# Editing a minibinder against RhaR

The target is the HTH-type transcriptional activator RhaR from Bacteroidota.

Target sequence: MLFWAAHNFRQREAASERIEKFSAVSGSGITVALVVSQYLEQSASSGTLARFESITKAFRKILERDFITVKKPAEYAQALNISTAYLNECVKNTTGHSVSYHIQERIILEAKRLLYHSNQSVKEIAAELGYDDYPYFSRLFSKVTGHTALSFRKKNRD

Starting binder: SEEEIEEELRKEFLKLLEEVQEERKGEDEKIDKILEEAVKLVKEGLEKGKPLAEVIQNLIKFIDKNPEVPGIMINLMLRFLPKIEEILQ

Predicted structure:
Amino acid sequence: MLFWAAHNFRQREAASERIEKFSAVSGSGITVALVVSQYLEQSASSGTLARFESITKAFRKILERDFITVKKPAEYAQALNISTAYLNECVKNTTGHSVSYHIQERIILEAKRLLYHSNQSVKEIAAELGYDDYPYFSRLFSKVTGHTALSFRKKNRD
Amino acid sequence: SEEEIEEELRKEFLKLLEEVQEERKGEDEKIDKILEEAVKLVKEGLEKGKPLAEVIQNLIKFIDKNPEVPGIMINLMLRFLPKIEEILQ
């Protein structure tokens, strides 16, 4: 929704044209529409929305490369030379989800692949995915998928 | 009427701001505090009878001091704009 809405705004009319469309209806409503439209136009003109998308793309590239060794959003932000809060804002605005969400989803995707394609224990899979604390990994898996790792393997493998 | 439009816009904006706050709750302690203050600022302005445009301008100024949240403001305004259009038509 947020990415779609941001894209559609960049394709929309200039703020002055929007003001003209509302001028016959309400003075107070026109003023509200002006404030909102001018804010969004300034954000688009400054390249803010495009920068959010660019940073998110860069984050996804680094995530794919490093998700086994880099678990903390702050380390991804450091790699991009931005604050953790700013990275979260870029990613949340572009994808609708936090940096932590994407990190967790990528790890759990790989865990599902290992559960399906190997006979490794959950402890061995956790270690391969960079988790020293396999009870923590097990809780993460259950949190994200709604199933224990062993239950997932049993249900999804012959 | 002008008064009815203003009141409907006020209700909708506050509703959206509170929805954004709830969606972000617990993600980051600093952002939680910023959004708590943002909601307070908006509610106080509306209770004092300030025009919604002024309330929004004051919120923008407050958020601009917090570079970690510009995406939140953009999100809020992207949600609000089509509602403004709907209410004004």
């Amino acid at each position: 929704m947020l990415f779609w809405a941001a894209h559609n705004f960049r394709q929309r009319e200039a703020a002055s044209e929007r003001i003209e469309k509302f001028s016959a209806v309400s003075g107070s409503g026109i003023t509200v529409a002006l404030v909102v439209s001018q804010y969004l136009e300034q954000s688009a003109s400054s390249g803010t929305l495009a920068r959010f998308e660019s940073i998110t793309k860069a984050f996804r590239k680094i995530l794919e490369r490093d998700f086994i060794t880099v678990k903390k959003p702050a380390e991804y932000a450091q790699a991009l030379n931005i604050s953790t809060a700013y990275l979260n804002e870029c990613v949340k605005n572009t994808t609708g989800h936090s940096v932590s969400y994407h990190i967790q989803e990528r790890i759990i995707l790989e865990a599902k692949r290992l559960l399906y394609h190997s006979n490794q224990s959950v402890k061995e899979i956790a270690a391969e995915l960079g988790y020293d604390d396999y009870p923590y990994f097990s809780r993460l898996f259950s949190k994200v998928t709604g199933h224990t790792a062993l239950s997932f393997r049993k249900k999804n493998r012959d | 009427s002008e008064e009815e439009i203003e009141e409907e816009l006020r209700k909708e904006f506050l509703k959206l701001l509170e929805e954004v706050q709830e969606e972000r709750k617990g993600e980051d302690e600093k952002i939680d505090k910023i959004l708590e203050e943002a909601v307070k600022l908006v509610k106080e302005g509306l209770e004092k009878g300030k025009p919604l445009a002024e309330v929004i301008q004051n919120l923008i100024k407050f958020i601009d001091k917090n570079p970690e949240v510009p995406g939140i403001m953009i999100n809020l305004m992207l949600r609000f704009l089509p509602k403004i259009e709907e209410i004004l038509q």

Every structure and change in binding here is computed, not measured.

## 1. Do I74A, L78W and L81Y leave binding better or worse?

Worse, by prediction, than the parent sequence (the best design so far). Binder I74 nestles among target Y39, S43, T48 and L49, a patch that alanine hardly reaches. The aromatics at 78 and 81 find contacts, but binder E85 loses its salt bridge to target R18. No one edit can be blamed.

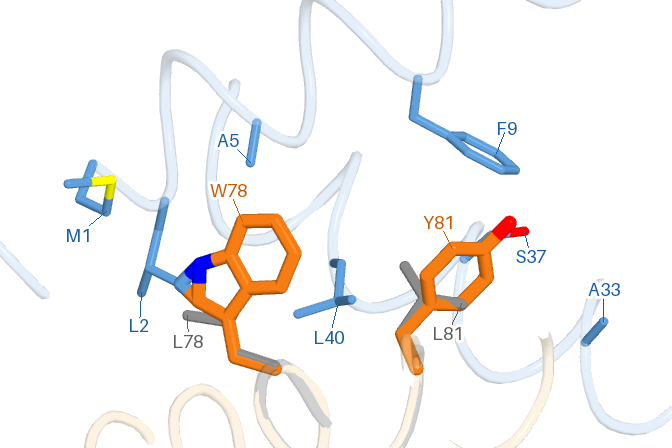
L78W and L81Y near target L2, F9 and L40, with the old binder overlaid on the new pose (old side chains gray, new orange, target blue). The close-ups each come from a single predicted structure, whose polar contacts are dashed; only those that persist from model to model count as bonds in the text.

## 2. What happens to binding with E2H, R79Y and E85Q?

It is predicted to deteriorate. Binder E2 hydrogen-bonds to target S26 and S28 and the backbone of G27 and S28, while E85 pairs with target R18. Neither replacement holds a steady contact, so losing the carboxylates is the likely cost. Binder position 79 contributes little either way.

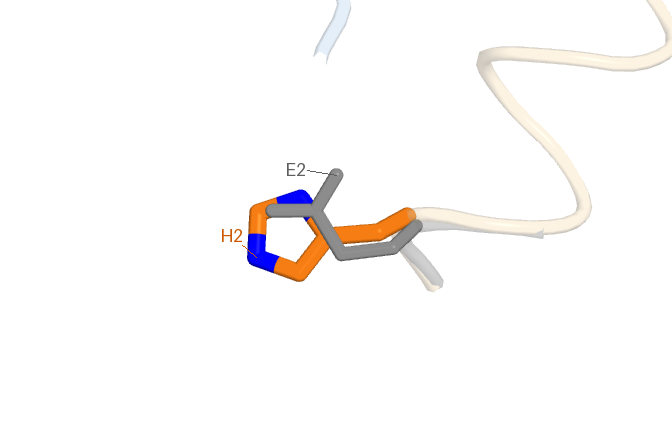
E2H, with the old binder overlaid on the new pose and no target residue close enough to draw.

## 3. Do E2D and R24E do anything to binding?

Not really; they are predicted to be neutral. Aspartate keeps the hydrogen bonds to the target's S26–S28 stretch, suggesting that the carboxylate matters more than its reach. Binder R24 gives up a salt bridge with target E89 but also escapes the like charge of K92, which may even out.

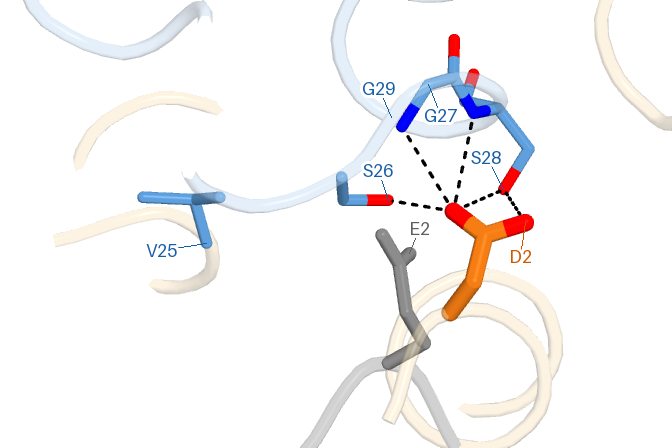
E2D beside target S26, G27 and S28.

## 4. Is E27D with A53L a gain-of-affinity pair?

No, predicted affinity is about unchanged. Binder D27 preserves the salt bridge to target K92. Leucine at 53 trades target T31 and V32 for V35, which binder I56 and Q57 stop touching, so the added bulk seems merely to reshuffle the packing.

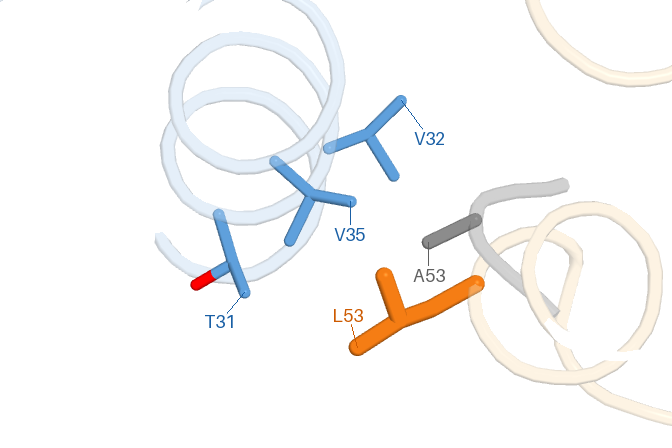
A53L beside target T31, V32 and V35.

## 5. What affinity change is expected from E2L and L9Q?

A decrease. Leucine at 2 still touches target S26, but its side chain cannot hydrogen-bond. At binder position 9, polar glutamine only grazes target V32, where leucine sat snugly. Either loss could matter.

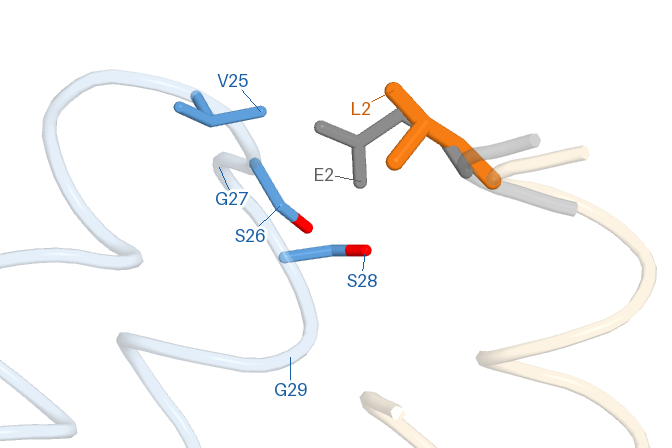
E2L beside target S26, G27 and S28.

## 6. With I5T and L52W, does the binder hold the target more or less tightly?

Far less tightly, the prediction says. In the parent sequence, I5 rests against target S26 and L52 against V32. The mutant cannot be placed reliably on the target, so there are no new contacts to read, though tryptophan may simply be too large.

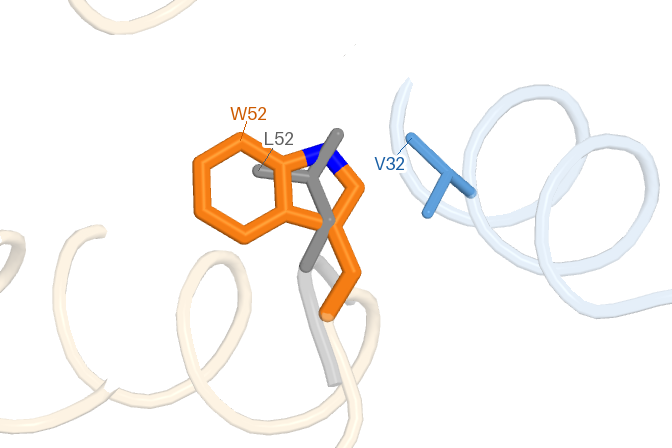
L52W near target V32.

## 7. What happens when the binder carries E68L and P70L?

Predicted binding improves, and this mutant becomes the parent sequence. In the binder's loop, L68 keeps the contact with target A85 and adds Y86, while L70, in the fourth helix, lies lightly against target Y39, T48 and F52. More nonpolar surface may help here, but other contacts are both gained and lost, and neither edit is isolated.

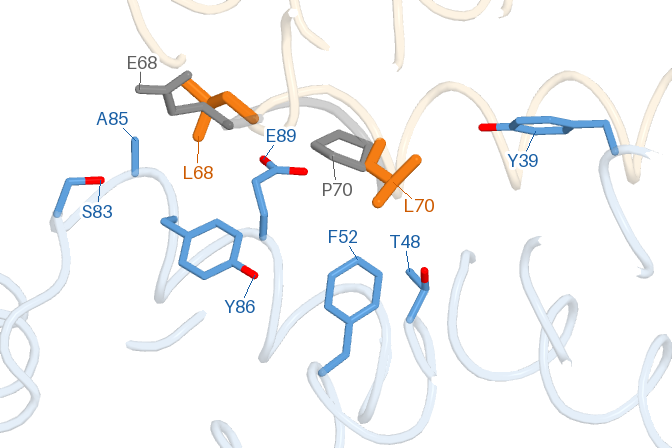
E68L and P70L with target Y39, T48, F52, A85 and Y86.

## 8. Do E22K and P67R have any effect on binding?

Hardly any is predicted. Binder position 22 has no steady target contact with either charge. P67 only brushes target Y86, and the arginine replacing it finds no lasting partner.

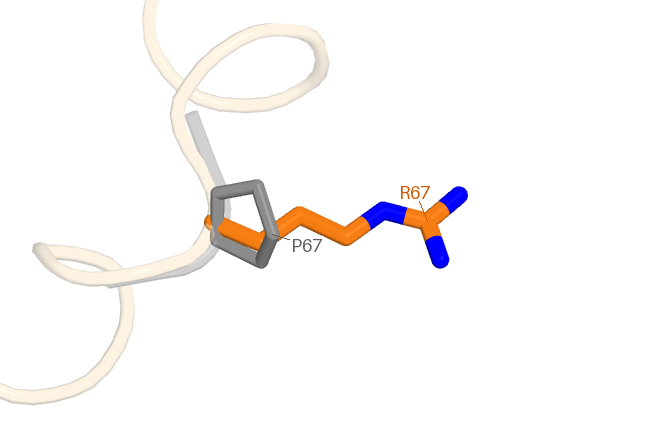
P67R, with no target residue close enough to draw.

## 9. Do E27N, P67R and I74V together gain affinity?

Yes, predicted affinity improves, and all three edits are carried forward. This time binder R67 forms a salt bridge with target E89 and a backbone hydrogen bond to N93. N27 leaves target K92 for H97, and binder D28 takes over the lysine. V74 keeps target Y39 and swaps S43 for L49. Since P67R did little in the previous mutant, any benefit from it probably depends on the accompanying edits.

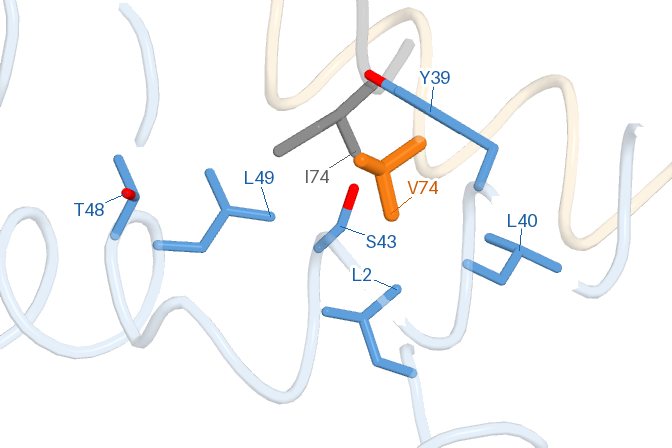
I74V among target Y39, S43 and L49.

## 10. What is the expected affinity change for L52W with V74P?

A large decrease, with no dependable pose. Binder L52 normally meets target V32, and V74 meets Y39 and L49. Proline could distort the binder's fourth helix, but L52W also featured in mutant 6, so both edits are suspects.

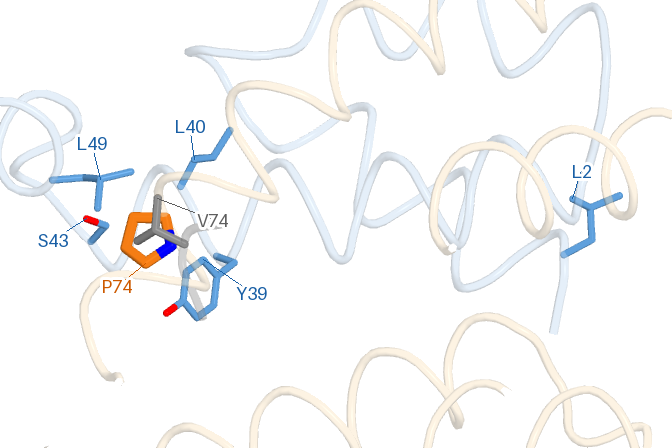
V74P near target Y39, L40 and L49.

## 11. Is binding better or worse with K30Y and M77Y?

It is predicted to be worse. Binder Y30 loses a faint contact with target K92, while Y77 touches the same V36, Y39 and L40 as methionine. The contacts don't explain the drop, though a rigid ring might fit less well than a flexible chain.

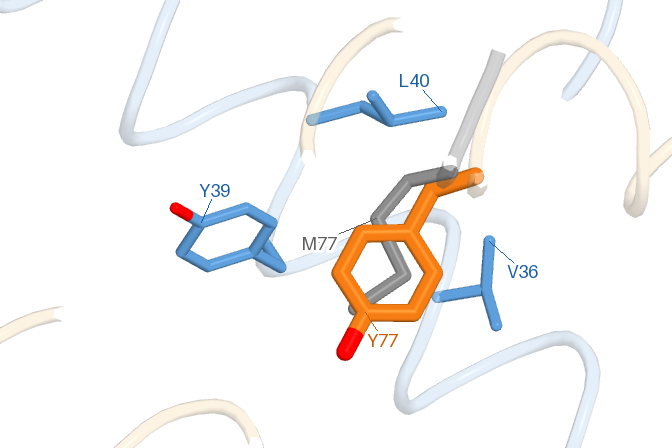
M77Y against target V36, Y39 and L40.

## 12. What do L68R and V69N do to binding?

It deteriorates sharply in the prediction. Binder L68 now lies against target E89 and K92, whereas arginine scarcely reaches E89, and N69 loses a light touch on N93. Binder R67 also loses its salt bridge and hydrogen bond, and L70 its contact with target L49. These polar replacements seem to unsettle the whole loop.

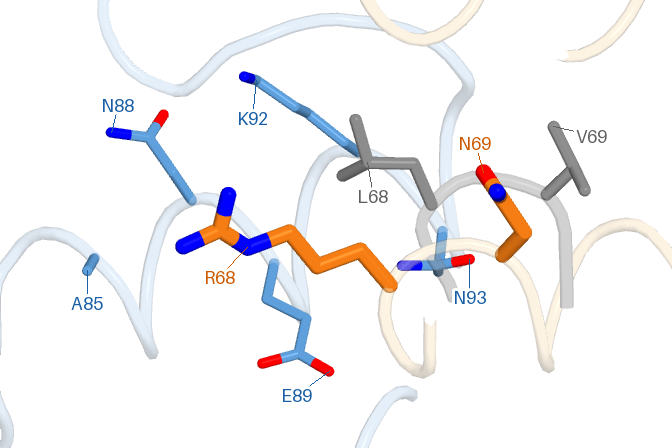
L68R and V69N near target E89, K92 and N93.

## 13. Do E2T, I84M and L88H affect binding at all?

Yes, they are predicted to weaken it greatly, leaving the pose uncertain. The edits remove binder E2's carboxylate and alter both I84, which sits against target V32, A33 and V36, and L88, which covers G29. Their separate costs are unknown.

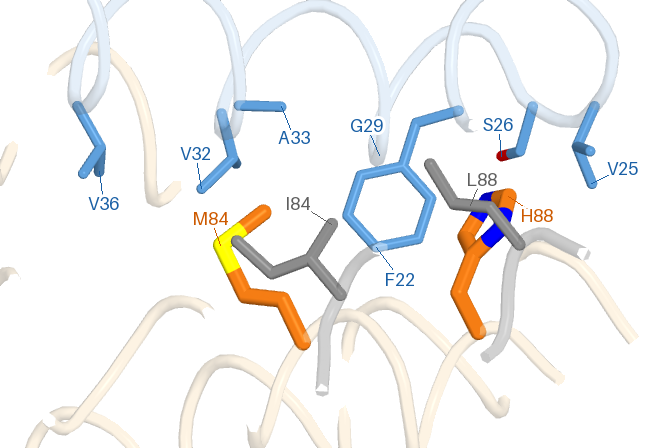
I84M and L88H near target F22, G29, V32, A33 and V36.

## 14. Are I5V and F80L gain-of-affinity edits?

No, predicted affinity stays about level. Binder V5 still reaches target S26. L80 loses target V32 and only skims V36, so the aromatic ring appears dispensable in this mutant.

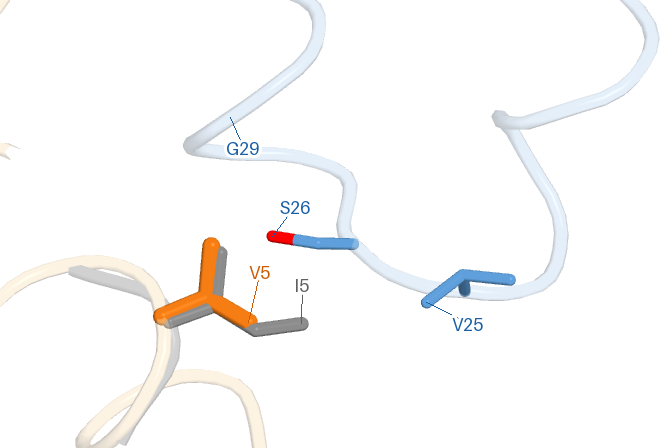
I5V beside target V25, S26 and G29.

## 15. What change in affinity is expected with K30E and V69I?

An increase, making this the parent sequence. Binder K30 sat near the like-charged target K92, and glutamate now forms a salt bridge with it. I69 brushes target N93 just as valine did. The charge reversal is the likelier cause, although it is not tested alone.

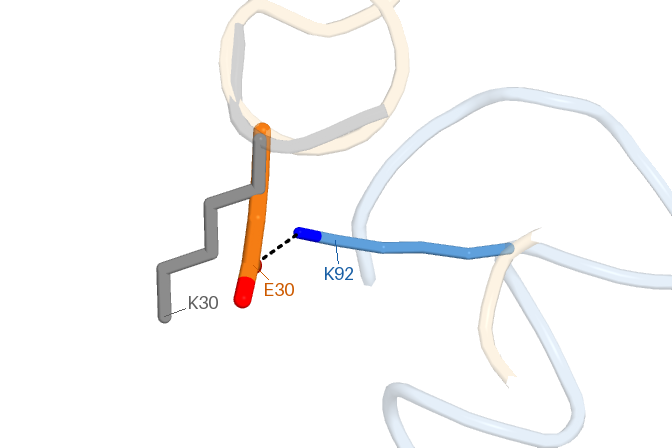
K30E beside target K92.

## 16. Do L46F, L52V and L78A leave binding better or worse?

Neither; predicted binding looks about equal. Binder position 46 stays off the target, and V52 retains target V32. A78 largely lets go of target L40, but binder L81 picks it up, perhaps compensating.

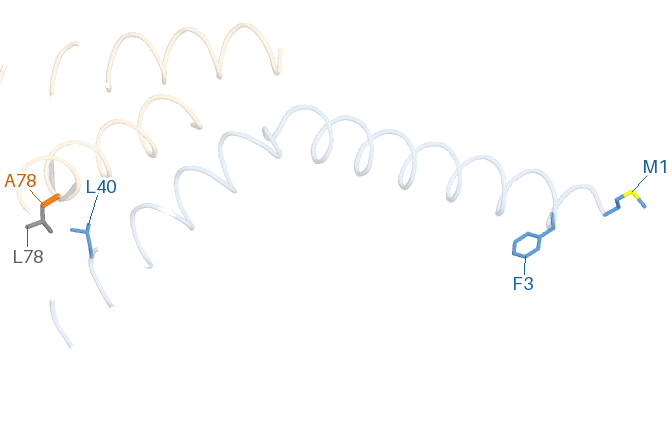
L78A near target F3 and L40.

## The best design and what RhaR wants

Mutant 15 is the best overall, predicted to bind far better than the start. It carries E27N, K30E, P67R, E68L, V69I, P70L and I74V.

Final binder: SEEEIEEELRKEFLKLLEEVQEERKGNDEEIDKILEEAVKLVKEGLEKGKPLAEVIQNLIKFIDKNRLILGIMVNLMLRFLPKIEEILQ

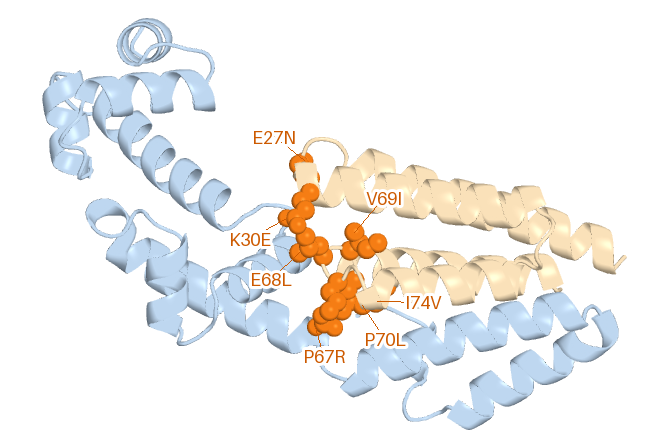
The final complex, with the target pale blue, the binder pale orange and changed side chains as orange spheres.

The predictions favor a nonpolar core: binder L52, I56, I60, M77, L81 and I84 cover target V32, V35, V36, Y39 and L40, while L70 and V74 reach L49 and L88 covers F22 and G29. Smaller nonpolar side chains appear tolerated at binder positions 5, 52, 78 and 80.

Around that core, they favor a carboxylate at binder position 2 for target S26–S28, acids at 28 and 30 for target K92, and arginine at 67 for target E89, followed by nonpolar residues at 68 and 69.

The binder changes to avoid, each seen only alongside other edits, are losing the acid at 2, tryptophan at 52, alanine or proline at 74, tyrosine at 77, polar residues at 68 and 69, and the pairing of methionine at 84 with histidine at 88.